# Designing a minibinder against a DUF1801 domain-containing protein from Burkholderiales

Target sequence: MTENKTQATAADAAAYLNSIADAARRTDCLALADLMHHATGQPAVMWGSAIVGFGLHRYPLAGGKTGEICAVGFASRAADIVLYGLSASDKTESLMASLGKHKLGKGCIYLKRLTDVDLSVLEQLVVQAFTSKSIKGQWPQATD

Starting binder sequence: MEEKFREFERFKDRFARLIRRLKGKKLSFRIFQLMIMIVELFFDFKEEPDEEILEEIEELLEELQEEVDKQ

A model of the two together, with the target as the first chain:
């Protein structure tokens, strides 16, 4: 019962985050997961083996069909924490200017440490991105 | 229907076919990144249909094709 190629499971996210070996990275990713949960009201859900997502973003496909992907999310990679889904809106430019130390990639933001950024600004970026994609109540877990 | 909207339909179809090939497989970080970028461009095109956005979608679809073919 998979809605698209990516299977979302809520229980695996907590286990994954606590399994991160580097203490600084684990602390940052746990805090980031809490921040995204608070900003979106959505549970942390694994997309693949190492991508932590929040909410659903439905997008158009040919013939009136739709696909799904997480609305916002992040991944712990070797060099960086990568934030997904915080794309531009009317307020994104000013918020990015106030965010703190980061690098922009196509469709993502790279952070070295969560302490390099203003968490209030980051939370606003997450709220803005989530709101622009979907304003819904609590998203069901994959089994629901 | 204008040619750019027909091209958009073709790109959405191509994206769907590539994603179908990934069913049941592990998603690499690069594939996931490409999917997010393509989806964001789909919404950009819907909001403001522009041929430059279609060019970007095509480039990313080519990259996604290459990544899917490597599996």
């Amino acid at each position: 019962m998979t809605e698209n190629k990516t299977q979302a499971t809520a229980a695996d996210a907590a286990a994954y985050l606590n399994s991160i070996a580097d203490a600084a990275r684990r602390t940052d990713c746990l805090a980031l997961a809490d921040l995204m949960h608070h900003a979106t009201g959505q549970p942390a859900v694994m997309w693949g083996s190492a991508i932590v997502g929040f909410g659903l973003h439905r997008y158009p496909l040919a013939g009136g069909k739709t696909g799904e992907i997480c609305a916002v999310g992040f991944a712990s990679r070797a060099a960086d924490i990568v934030l997904y889904g915080l794309s531009a809106s009317d307020k994104t430019e000013s918020l990015m200017a106030s965010l703190g130390k980061h690098k922009l990639g196509k469709g993502c933001i790279y952070l070295k440490r969560l302490t390099d950024v203003d968490l209030s600004v980051l939370e606003q970026l997450v709220v803005q991105a989530f709101t622009s994609k979907s304003i819904k109540g609590q998203w069901p877990q994959a089994t629901d | 229907m204008e040619e750019k909207f027909r091209e958009f339909e073709r790109f959405k179809d191509r994206f769907a076919r590539l994603i179908r090939r990934l069913k049941g497989k592990k998603l690499s970080f690069r594939i996931f990144q490409l999917m997010i970028m393509i989806v964001e461009l789909f919404f950009d095109f819907k909001e403001e249909p522009d041929e430059e956005i279609l060019e970007e979608i095509e480039e990313l679809l080519e990259e996604l094709q290459e990544e899917v073919d490597k599996q």

Every structure and binding outcome described here was computed, not measured.

## 1. E56D

Glu56, in the binder's third helix, had no steady contact with the target. The E56D variant was predicted to bind more tightly than the starting design and became the running best.

Asp56 packed against target Lys106, so the shorter acid may have been better placed beside that lysine. The pose also shifted: binder Gln33 gained a hydrogen bond to target Tyr84, binder Phe32 and Ile36 reached target Gly48 and Ile51 respectively, and binder Lys12 left target Pro60, Leu61 and Ala62. The benefit may have come from this wider rearrangement.

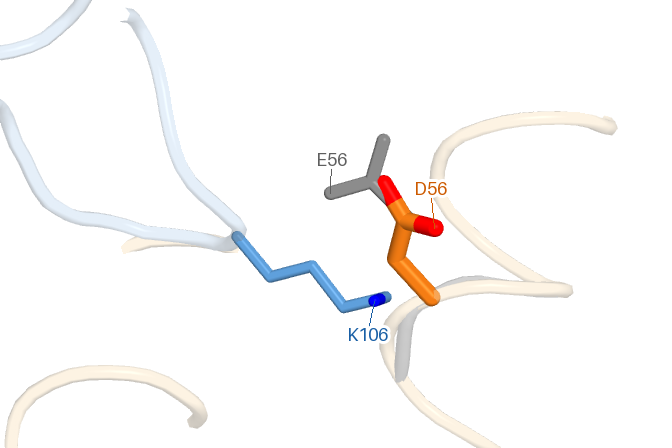
E56D near target Lys106, with the old binder laid onto the new pose, the old side chain gray, the new one orange and target residues blue. Only one of the repeated predictions is pictured each time, with dashes for its possible hydrogen bonds; the text follows the consensus of the predictions, so the two can differ.

## 2. L41V

Leu41, in the binder's second helix, rested against Lys106 and Gly107 in a target loop. The predicted effect of L41V on binding was neutral, and the running best was unchanged.

Valine only grazed those residues. Binder Met37 lost its contact with target Gly107, while binder Glu40 gained a hydrogen bond to target Ser87. A smaller hydrophobic side chain apparently sufficed here.

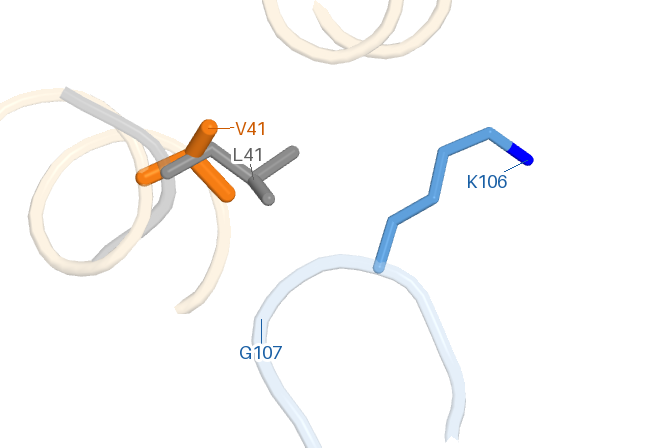
L41V beside target Lys106 and Gly107.

## 3. L41G

This substitution removed the binder side chain that lay against target Lys106 and Gly107. The L41G variant was modelled as a weaker binder than the running best and was dropped.

Gly41 made no lasting contact, and the pose moved, breaking the hydrogen bond from binder Gln33 to target Tyr84. Unlike valine, glycine offers no nonpolar side chain to the loop, and it also tends to destabilize helices. Either could explain the loss.

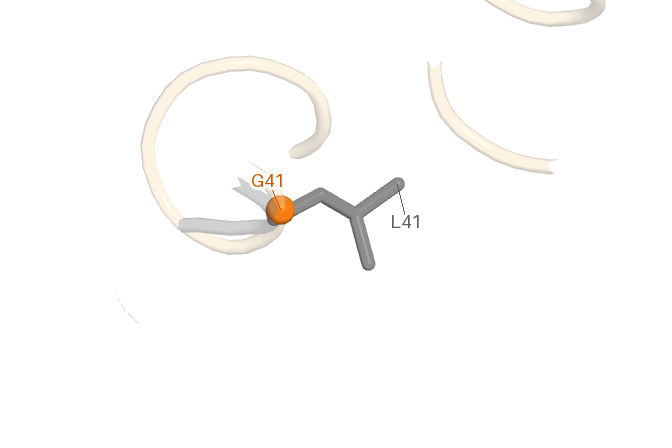
L41G with the old binder laid onto the new pose and no target residue close enough to be drawn.

## 4. I36L

Ile36, in the binder's second helix, sat in a largely hydrophobic patch formed by target Ile51, Ile69, Cys70 and Tyr84. The I36L variant was predicted to bind more tightly than the running best and replaced it.

Leu36 touched the same residues, but new contacts appeared nearby. Binder Met37 packed on target Lys106, while binder Glu40 hydrogen-bonded to target Ser87 and binder Phe43 leaned on that same serine. Leucine branches farther from the backbone than isoleucine and suits helices better, which may have let this helix settle more snugly.

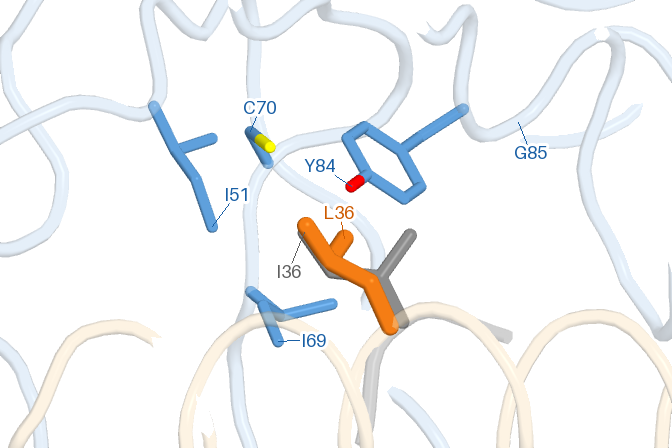
I36L among target Ile51, Ile69, Cys70, Tyr84 and Gly85.

## 5. L41E

Here an acid replaced binder Leu41, which still packed against target Lys106 and Gly107. The computed binding outlook for L41E was strongly negative, so leucine stayed.

Despite the nearby lysine, Glu41 found no steady partner. The pose shifted, separating binder Gln33 from its hydrogen bond with target Tyr84 and binder Leu36 from target Ile51. Together with the valine and glycine results, this suggested that the position needs nonpolar packing, which a complementary charge cannot replace.

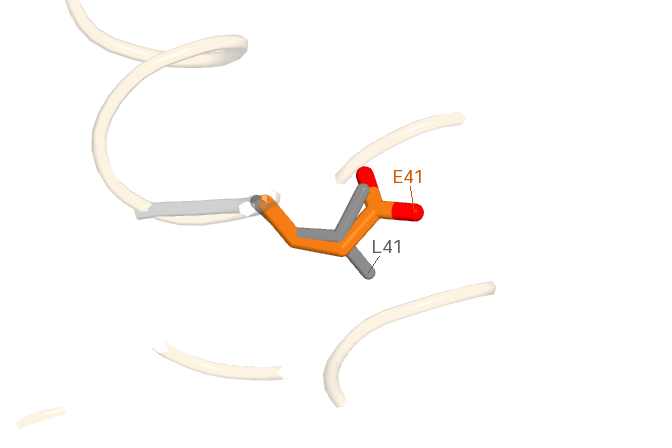
L41E with the old binder laid onto the new pose and no target residue near enough to be shown.

## 6. F43I

Phe43, late in the binder's second helix, lay against target loop residues Ser87 and Ala88. The F43I variant was predicted to be a stronger binder than the running best and was carried forward.

Ile43 merely brushed target His57 and Lys133, so the contacts do not explain the improvement. Possibly the aromatic ring had been an awkward fit beside the loop.

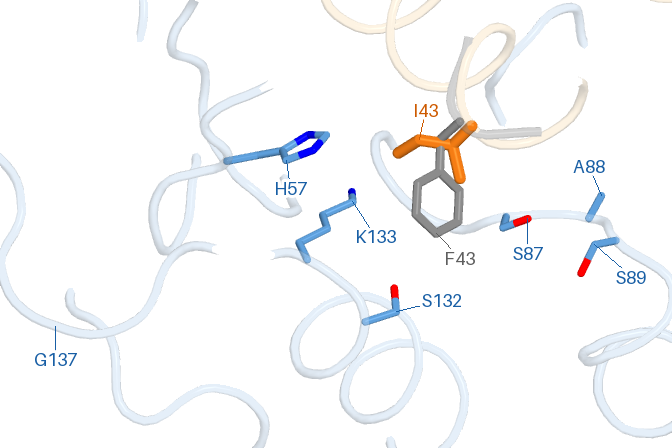
F43I with nearby target residues including His57, Ser87, Ala88 and Lys133.

## 7. Q33E

Gln33, in the binder's second helix, packed against target Tyr84 and hydrogen-bonded to it. The Q33E variant was expected to bind about as tightly as the running best and was not adopted.

Glu33 preserved the hydrogen bond and added a salt bridge to target Arg77. However, binder Arg30 now sat close to that same arginine. Repulsion between them, or the cost of stripping water from the new charge, may have cancelled the gain.

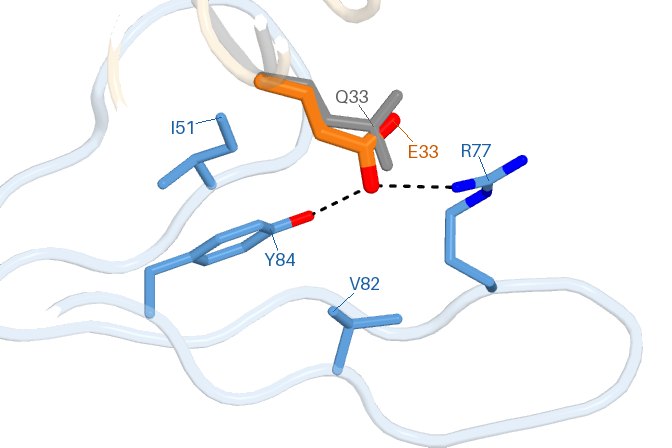
Q33E near target Ile51, Arg77, Val82 and Tyr84.

## 8. L36F

This substitution put an aromatic ring where binder Leu36 met target Ile51, Ile69, Cys70 and Tyr84. Predicted binding fell far below that of the running best, and L36F was discarded.

Phe36 kept those neighbors and also reached target Trp47, but binder Met35 lost contact with target Ile69. The ring was probably too bulky or rigid for a site that accommodated isoleucine and preferred leucine. Touching more of the target did not mean fitting it better.

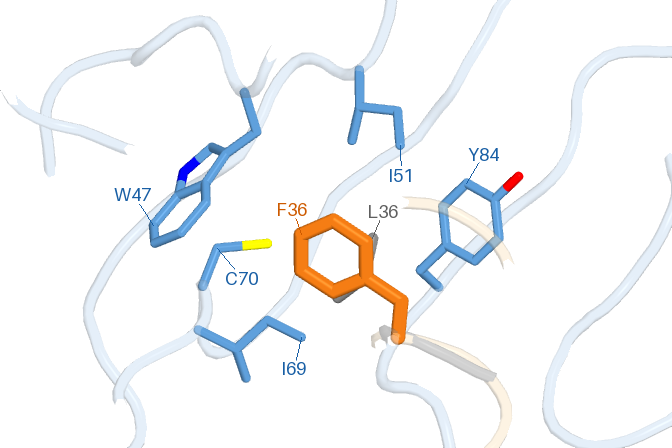
L36F among target Trp47, Ile51, Ile69, Cys70 and Tyr84.

## 9. E47D

Glu47, at the end of the binder's second helix, touched target Ser89. The E47D variant was no different from the running best in modelled binding, so glutamate remained.

Asp47 kept both the charge and the serine contact. Side-chain length seemed to matter little here.

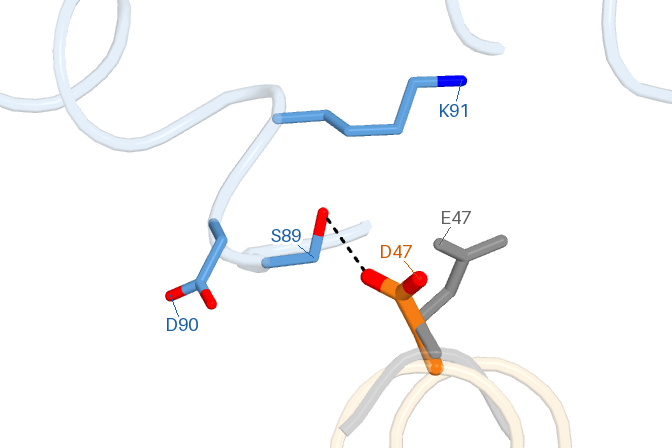
E47D beside target Ser89, Asp90 and Lys91.

## 10. E48K

Glu48, in the loop after the binder's second helix, sat near the like charge of target Asp90. The E48K variant was predicted to bind about as tightly as the running best and was not kept.

Lys48 packed on target Asp90 and formed a salt bridge with it. Turning apparent repulsion into attraction may have achieved so little because water screens charges on an exposed, flexible loop.

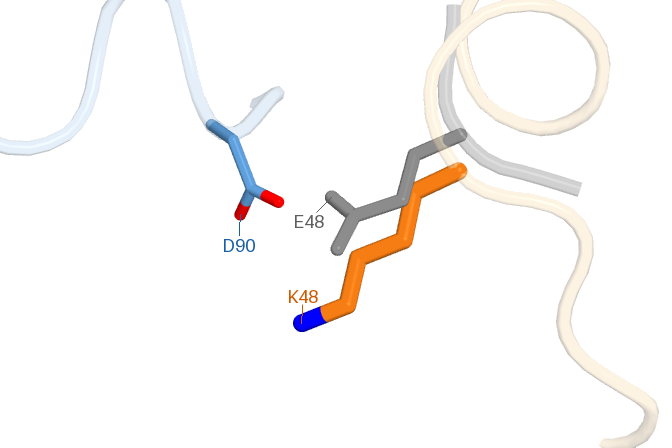
E48K next to target Asp90.

## 11. M37D

Met37, in the binder's second helix, packed against target Tyr84, Lys106 and Cys108. The predicted outlook for M37D was strongly negative, leaving the running best in place.

Asp37 made only glancing contact with target Lys106 and Gly107. As with L41E, the pose moved, and binder Gln33 lost its hydrogen bond to target Tyr84 while binder Leu36 left target Ile51. A short, charged side chain probably could not fill the space occupied by the long, nonpolar methionine.

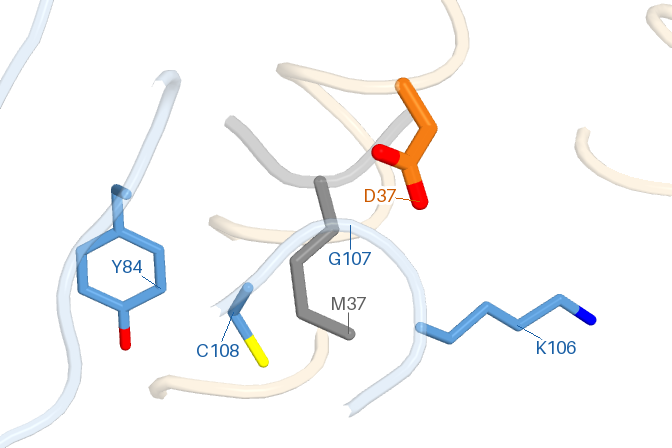
M37D near target Tyr84, Lys106, Gly107 and Cys108.

## 12. D13F

Asp13, in the binder's first helix, only skimmed target Ala62. The D13F variant was computed to bind much like the running best and was set aside.

Phe13 packed on that alanine, and binder Met37 picked up target Gly107. A ring resting on so small a side chain presumably buried too little surface to help.

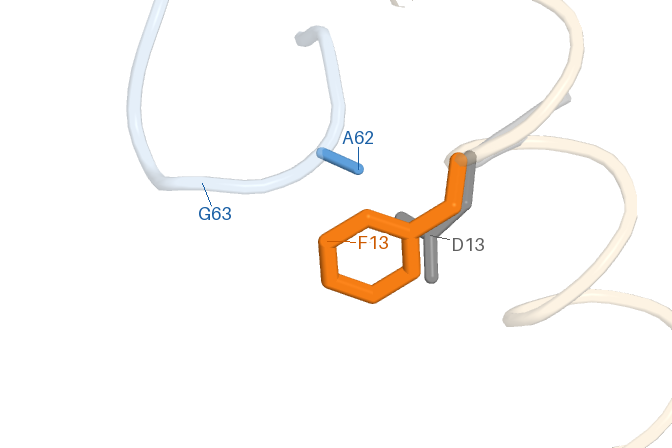
D13F beside target Ala62 and Gly63.

## 13. E40K

Glu40, in the binder's second helix, packed against target Gly85, Ser87 and Gly107. It also hydrogen-bonded to the backbone of target Ser87 and formed a salt bridge with target Lys133. The E40K variant was predicted to bind far less tightly than the running best and was rejected.

Lys40 retained the packing but neither polar interaction. Binder Asp44 also lost its hydrogen bond to target Ser87, and binder Leu41 left target Lys106. The site probably needs an acid, since lysine can neither accept a backbone hydrogen bond nor pair with another lysine.

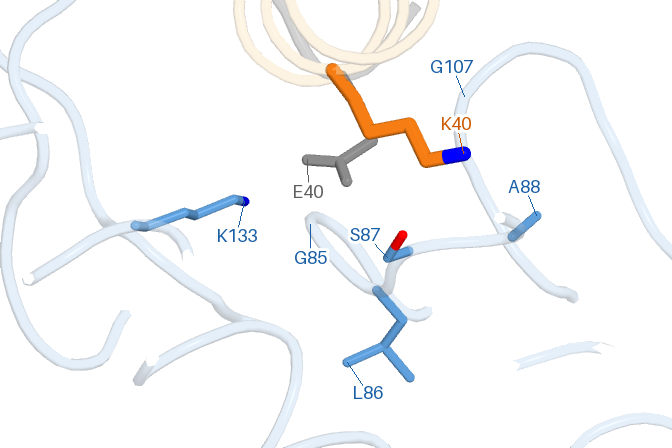
E40K with target residues including Gly85, Ser87, Gly107 and Lys133.

## 14. F15G

Phe15, in the binder's first helix, lay against target strand residues Tyr59 and Leu61. The computed outlook for F15G was negative, and phenylalanine was retained.

Gly15 had only a faint contact with target Trp139, and the pose shifted. Removing the ring likely cost a useful hydrophobic contact, and glycine may also have loosened the helix.

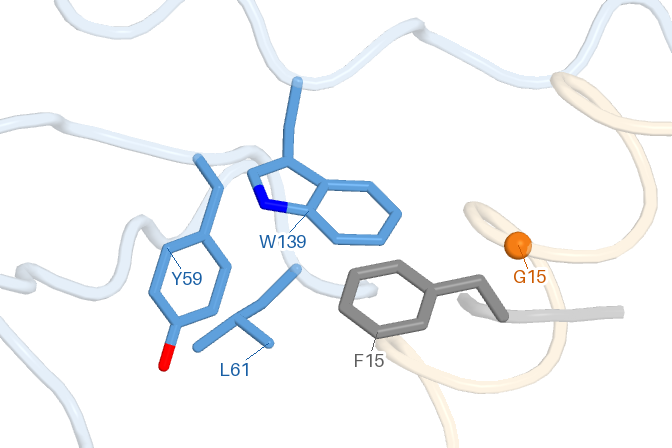
F15G with target Tyr59, Leu61 and Trp139.

## 15. E59S

Glu59, in the binder's third helix, formed a salt bridge with target Lys106. The E59S variant was modelled as a weaker binder than the running best and went no further.

Ser59 hydrogen-bonded to the lysine instead, apparently an inadequate replacement for the charge pair. This salt bridge may matter more than the one made by binder Lys48 because target Lys106 is closely surrounded by binder side chains.

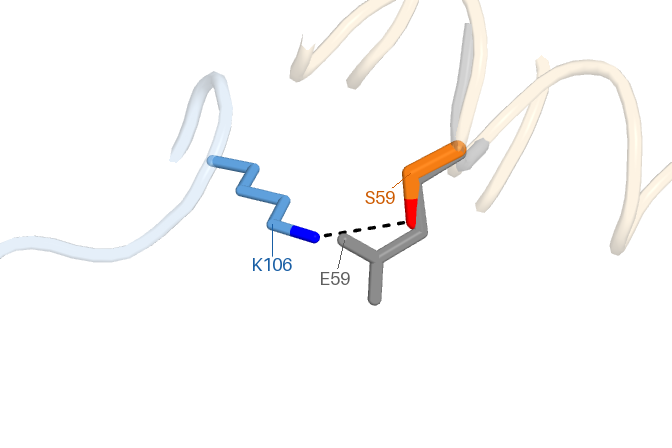
E59S next to target Lys106.

## 16. E48D

This substitution shortened binder Glu48, the loop acid lying near target Asp90. The E48D variant was predicted to bind about as tightly as the running best, which stayed as it was.

Asp48 had no steady contact with the target. Repulsion, attraction and no contact had all given similar results, suggesting that this position contributes little.

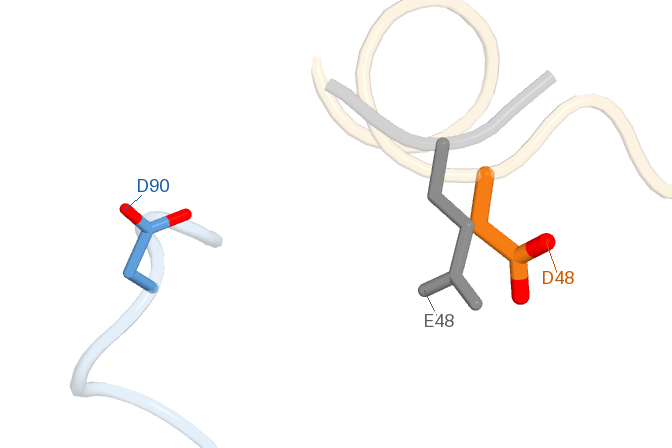
E48D with target Asp90.

## 17. E40L

Leucine replaced binder Glu40, the acid that engaged the backbone of target Ser87 and the charge of target Lys133. The predicted binding outlook for E40L was strongly negative, and glutamate stayed.

Leu40 packed against target Ala71, Tyr84, Gly85 and Lys133 without either polar interaction. The pose shifted, and binder Phe15, Met35 and Leu41 lost target Leu61, Ile69 and Lys106, respectively. Since lysine and leucine both fared so poorly, the carboxylate itself was probably what mattered.

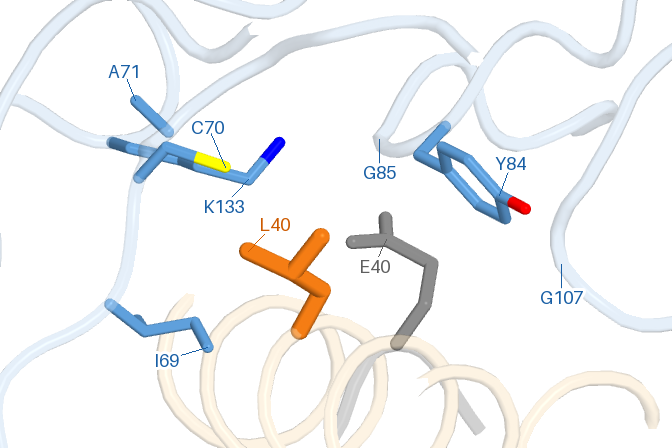
E40L with target residues including Ala71, Tyr84, Gly85 and Lys133.

## What the predictions favor for this target

The best design overall carried E56D+I36L+F43I. Its predicted binding was far better than that of the starting design, and its interface was modelled with confidence.

Final binder sequence: MEEKFREFERFKDRFARLIRRLKGKKLSFRIFQLMLMIVELFIDFKEEPDEEILEDIEELLEELQEEVDKQ

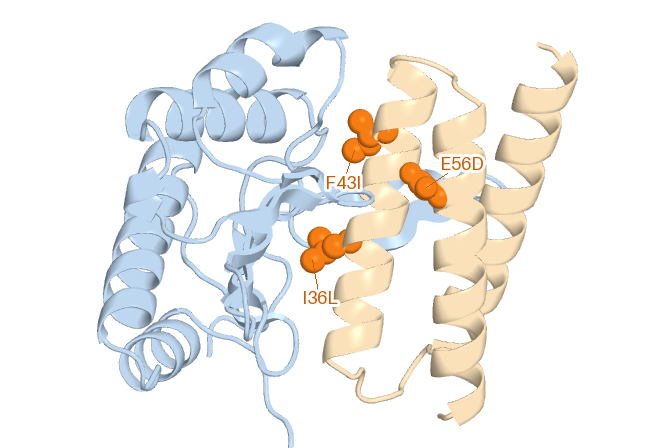
The whole final complex, with the target pale blue, the binder pale orange and the side chains that differ from the start shown as orange spheres.

The predictions favor a binder whose second helix carries most of the interface. Binder position 36 prefers leucine against target Ile51, Ile69, Cys70 and Tyr84. Positions 37 and 41 favor nonpolar side chains beside target Lys106: methionine at 37, and leucine or valine at 41. Position 40 wants glutamate to meet the target's Ser87 backbone and Lys133, while either glutamine or glutamate at 33 can hydrogen-bond to target Tyr84. At 43, isoleucine is preferred to phenylalanine. Binder Phe29 and Phe32 also pack on the target, though neither was varied.

The other helices add support, with binder Phe15 on target Tyr59 and Leu61, and binder Asp56 and Glu59 around target Lys106. Binder positions 13, 47 and 48 tolerated the substitutions tried without benefiting from them.

The predictions argue most strongly against phenylalanine at binder position 36, acids at 37 or 41, and losing the acid at 40. Glycine at 15 or 41 and serine at 59 are also disfavored. A new contact or salt bridge alone was no guarantee of better predicted binding.